# Designing a minibinder against CinA

How does a small protein grip a surface that mixes charges, nonpolar side chains and exposed backbone? Charged and polar groups give up water at a cost, so a binder that covers them must offer partners in return. This is the problem on the bacterial damage-inducible protein CinA, where a lysine-bearing helix lies beside a strand and a loop rich in acidic residues. Every structure and outcome here is a computational prediction, and none comes from an assay.

Target sequence: MIDLIQEIGDNLKSQNMMISTAESLTGGLLSSKFCEIPGSSEWFAGGMICYKNEIKEMLGVEKSFIETNGVVNCKTAYALAKNIALKFNTEIGVSLTGIAGPSTDLKNTPIGTVHIGFYSEEDSECRKFCFSGTRNQIREKSVKEAINMILNKIK

Starting binder, 88 residues: GAEADSEELRELREALKDKAFRQQISDLFFDLLASDDVKEKEVELPSSGRYSVRFRAFRNADGDEEAQAYLVRKATGAEVLVQRFIIR

In the starting model, the binder's second helix lies against the target helix carrying K75, Y78 and K82. Its fourth strand pairs with the target backbone from E122 to K128. Each round makes one or more swaps in the template, meaning the best design so far, and is judged against it.

## Round 1: A34F

Binder A34 sits in the loop after the second helix and touches target F65. In the A34F variant, the binder's predicted hold on the target is stronger, and this becomes the template.

F34 keeps the F65 contact and also reaches target K75 and A79. The ring probably covers surface that a methyl group cannot reach. Elsewhere, binder S26 gains hydrogen bonding to target K82.

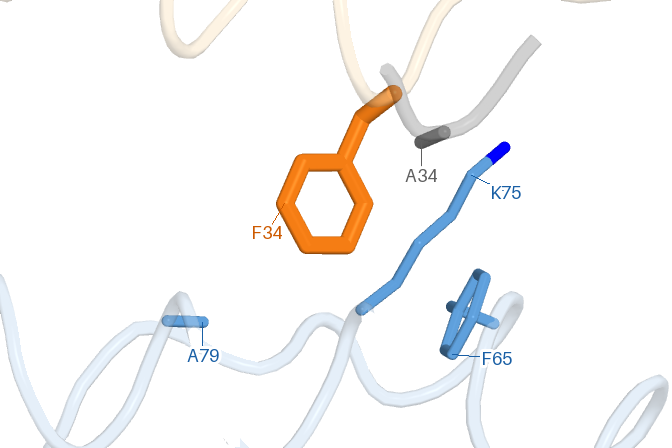
A34F beside target F65, K75 and A79, with the old side chain gray, the new one orange and target residues blue. Each close-up shows one of several predicted models, with close polar atoms joined by dashes; the text goes by what most predictions agree on, which may be fewer bonds.

## Round 2: V82L/F85Y

On the binder strand, V82 only grazes target E121 and E122, while F85 rests against target Y78, S124, E125 and C126. For this variant, the modelled interface binds worse, so the template stays.

Both new residues keep the old partners, although binder F34 loses target F65. Burying a tyrosine hydroxyl may be costly, but the contacts give no clear explanation and neither swap is tested alone.

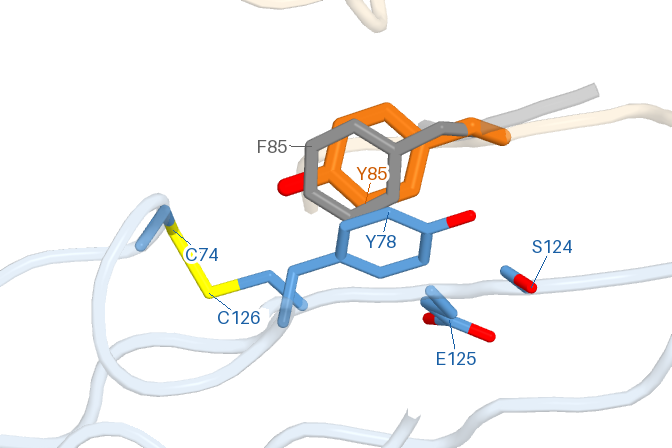
F85Y with target C74, Y78, S124, E125 and C126.

## Round 3: I86P

Binder I86 makes backbone hydrogen bonds with target S124 and C126. I86P is predicted to leave the binder holding far less tightly, and it is dropped.

The variant cannot be placed reliably on the target. Proline lacks an amide hydrogen and restricts the backbone, so it probably disrupts the strand pairing.

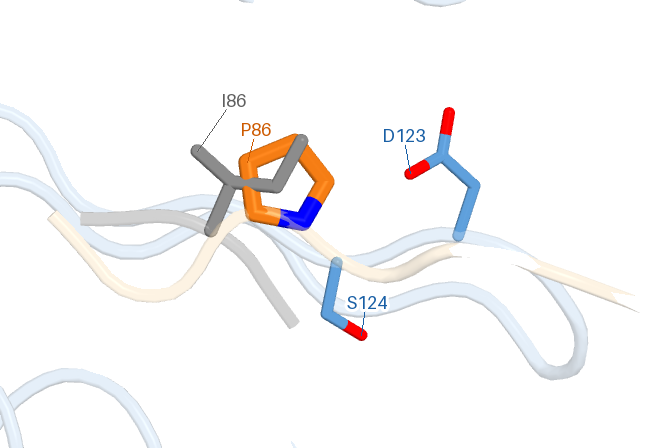
I86P laid onto the template's pose, near target D123 and S124.

## Round 4: Q83R

Binder Q83, on the same strand, leans on target E121 and hydrogen-bonds to its backbone. With Q83R, computed target engagement improves, and the swap joins the template.

R83 keeps both interactions and adds a salt bridge to E121. Matching this acidic loop with a positive charge is the likely benefit, even though binder S26 and D27 lose their polar links to target K82.

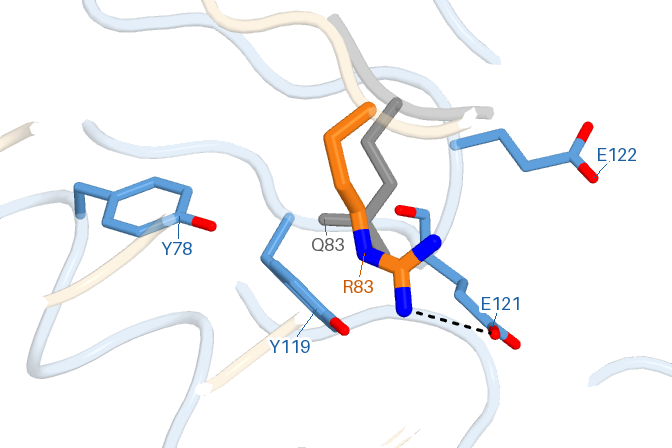
Q83R among target Y78, Y119, E121 and E122.

## Round 5: L33I/R88I

Binder L33, in the helix, touches target Y78 and has a backbone hydrogen bond to K75. The binder's terminal R88 lies against target E125 and R127, forms a salt bridge with E125, and pairs with the backbone of C126 and K128. In this variant the predicted hold is weaker, and neither swap is kept.

I33 still touches Y78 but loses the K75 bond. I88 keeps its packing but loses the salt bridge and the K128 pairing. Losses at either position could account for the decline.

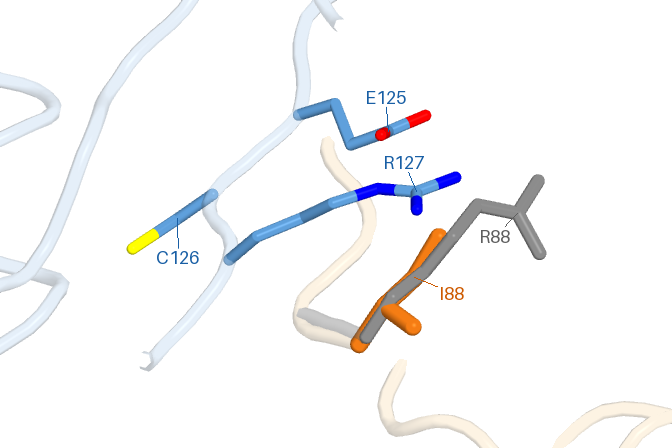
R88I alongside target E125, C126 and R127.

## Round 6: F29I/I87P

F29 on the binder helix contacts target Y78, and I87 on the binder strand contacts target C74. The modelled interface of this variant binds far worse, so the template stands.

No trustworthy bound arrangement emerges. As in round 3, a proline in the pairing strand is a plausible cause, though F29I may contribute.

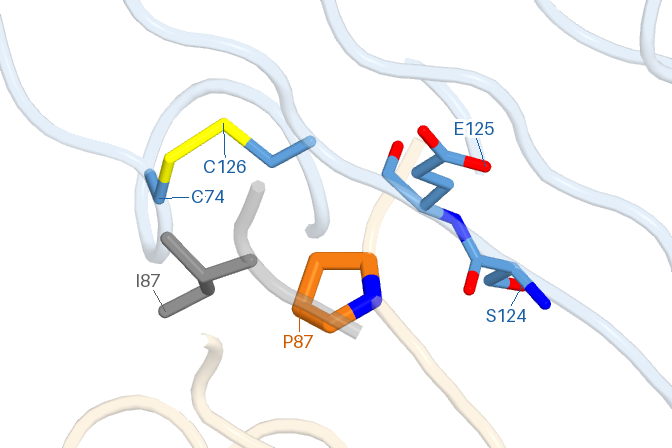
I87P superimposed on the template's pose, with target C74, S124, E125 and C126.

## Round 7: I86V

Binder I86, which pairs with target S124 and C126, is shortened by one carbon. I86V is expected to leave the binder holding about as tightly, and the template keeps isoleucine.

V86 makes the same backbone bonds, and binder R84 gains a salt bridge to target D123 without evident benefit. Valine and isoleucine both favor strands, which suggests that backbone geometry matters more here than the extra carbon.

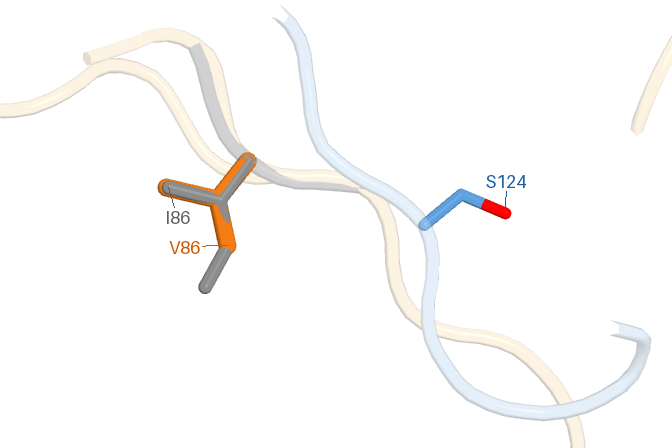
I86V next to target S124.

## Round 8: L33A/I86Y

These swaps shrink binder L33, which meets target K75 and Y78, and enlarge the strand-pairing I86. Predicted engagement is reduced, and both are set aside.

Y86 preserves the pairing and adds contact with target E125. A33 has no lasting contact, and neighboring F34 trades target F65 and A79 for C74. Losing the leucine is a reasonable explanation, but a cost from tyrosine cannot be excluded.

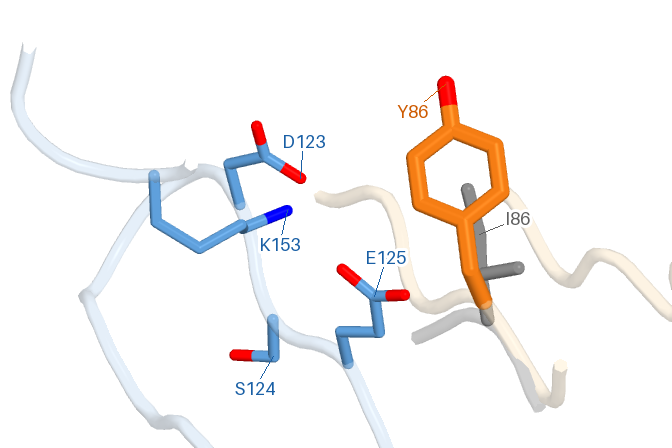
I86Y with target D123, S124, E125 and K153.

## Round 9: R84K

Binder R84 pairs through its backbone with target E122 and S124. In the R84K variant, the computed hold is essentially unchanged, so arginine stays.

K84 makes the same bonds, and no other contacts shift. Either long, positive side chain appears acceptable beside this acidic stretch.

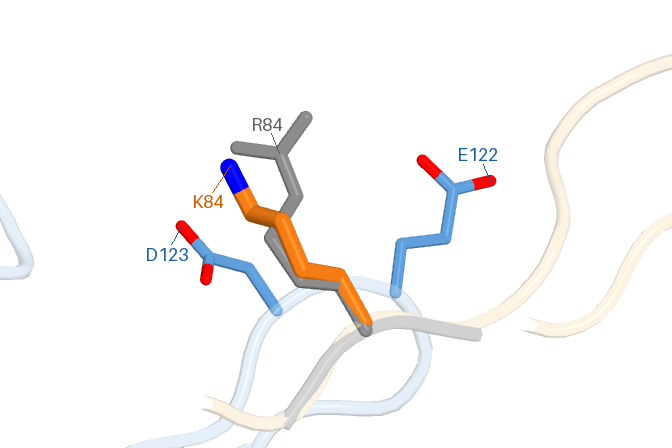
R84K beside target E122 and D123.

## Round 10: F21V/F30D

Both positions lie in the binder's second helix. F21 has no consistent target contact, whereas F30 lies against target Y78, A79 and K82. For this variant the modelled interface binds better, and both swaps enter the template.

D30 still touches Y78 and K82, and now forms a hydrogen bond with the former and a salt bridge with the latter. Binder S26 regains a hydrogen bond to K82, while F34 leaves target F65 and picks up C74 and Y78. A carboxylate suits a tyrosine hydroxyl and a lysine amine, which may explain the gain. V21 also lacks a consistent contact, but it could act indirectly, so credit belongs to the pair.

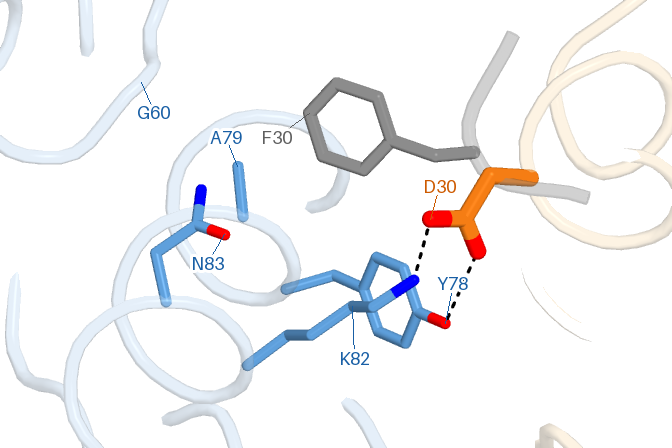
F30D among target G60, Y78, A79, K82 and N83.

## Round 11: F29M

In the current template, binder F29 only brushes target Y78. F29M is predicted to leave the binder holding less tightly, and it is not kept.

M29 makes no stable contact, and binder I87 loses target C74. The ring may help position the helix against the binder's own strand, though the contacts do not establish this.

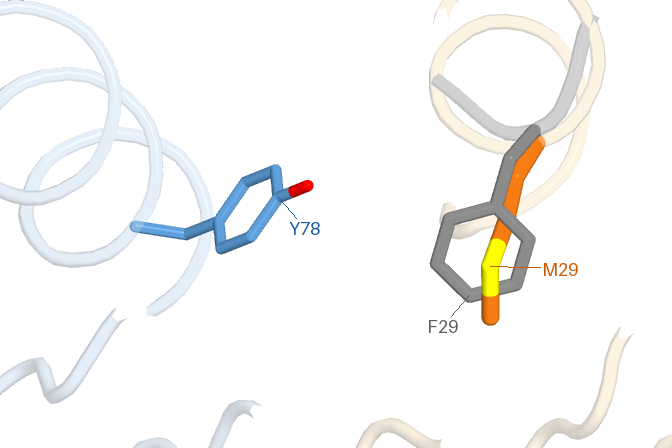
F29M near target Y78.

## Round 12: R84S

Binder R84, with its backbone bonds to target E122 and S124, now becomes small and neutral. Computed engagement falls, and the template retains R84.

S84 keeps those bonds, but binder R83 now lies near the like charge of target K82, and F34 loses target C74. Since lysine is tolerated in round 9, length or positive charge probably helps here.

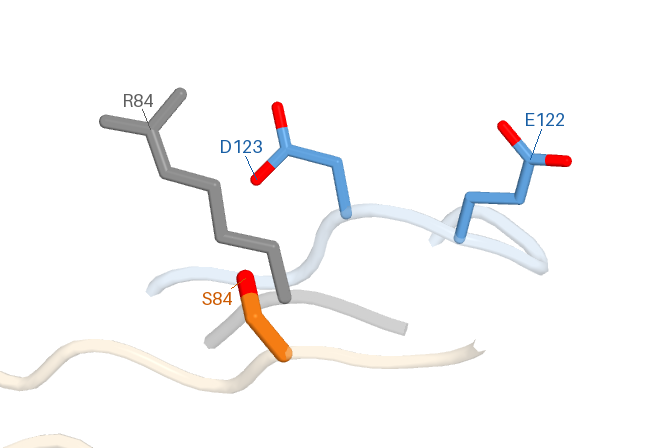
R84S with target E122 and D123.

## Round 13: D30H/R83E

Binder D30 bonds with target Y78 and K82, and binder R83 forms a salt bridge with target E121. In this variant the predicted hold is weaker, so both swaps are discarded.

H30 exchanges the aspartate's contacts for a hydrogen bond to the backbone of target G60. E83 leaves E121 for Y78 and K82, and binder R84 loses its pairing with target E122. Supplying the carboxylate from the strand apparently fails to compensate, although the two effects cannot be separated.

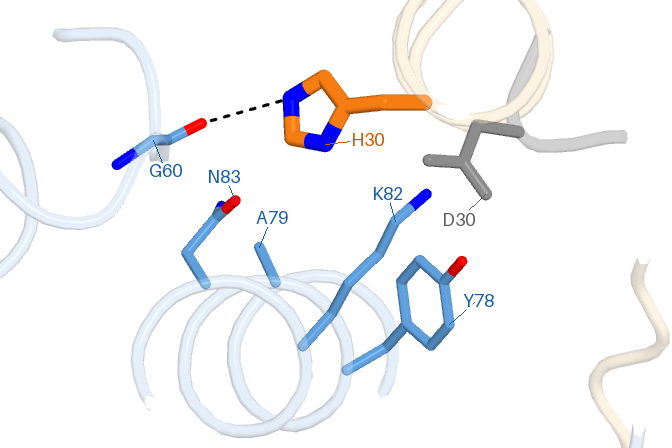
D30H among target G60, Y78, A79, K82 and N83.

## Round 14: R83K/F85V

Binder R83 engages both the backbone and side chain of target E121, while F85 spans target Y78 and S124 through C126. The modelled interface binds worse, and the template is unchanged.

K83 keeps only the hydrogen bond to the E121 backbone, and V85 reaches only Y78 and S124. Both side chains are shorter, so lost reach at either position may be responsible.

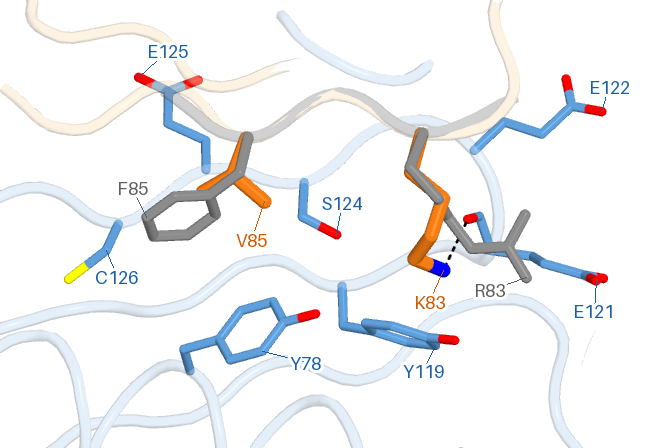
R83K/F85V with target Y78, Y119, E121, E122, S124, E125 and C126.

## Round 15: S26N/R84K

Binder S26 hydrogen-bonds from the helix to target K82, and R84 pairs with target E122 and S124. These swaps are expected to leave the binder holding less tightly, and they are not adopted.

K84 preserves the pairing, but N26 finds no steady partner. Because R84K alone is neutral on an earlier template, the lost K82 bond is the likelier cause.

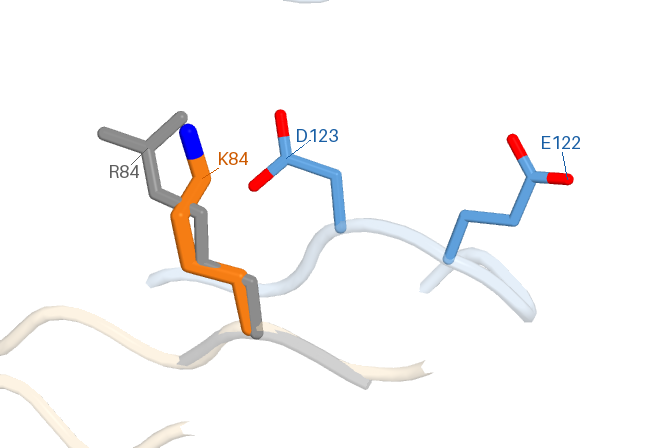
R84K near target E122 and D123.

## The resulting design

The best design is the round 10 template, F21V/F30D/A34F/Q83R. Its predicted binding is far better than that of the starting binder, and its interface is modelled with confidence.

Final sequence: GAEADSEELRELREALKDKAVRQQISDLFDDLLFSDDVKEKEVELPSSGRYSVRFRAFRNADGDEEAQAYLVRKATGAEVLVRRFIIR

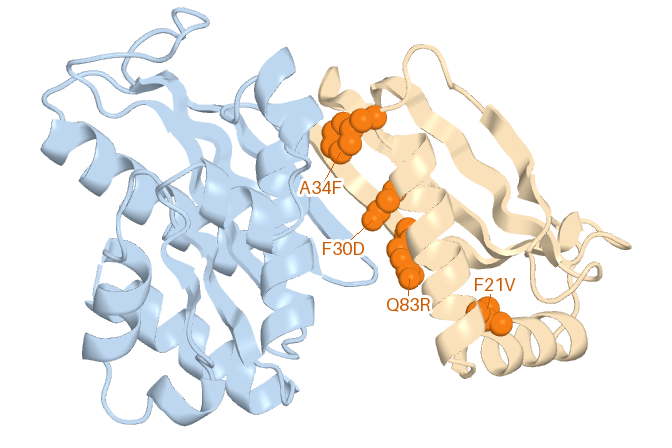
The whole final complex, with the target pale blue, the binder pale orange and side chains that differ from the start as orange spheres.

## What this target wants

The predictions favor a binder strand whose positions 84, 86 and 88 pair with the target backbone from E122 to K128. Position 84 accepts arginine or lysine, and position 86 accepts isoleucine or valine. Around that pairing they favor complementary charge, with binder R22 and R83 facing target E121, R88 facing E125, and D30 facing K82 with support from S26.

Nonpolar contacts complete the modelled interface. Binder L33, F34 and F85 gather around target Y78, while F34 and I87 cover target C74.

The predictions argue most strongly against proline in the pairing strand. They also disfavor serine at 84 and methionine at 29. With less certainty, since the evidence comes from paired swaps, they discourage replacing binder S26, L33, F85 or R88, or giving up the salt bridges of D30 and R83.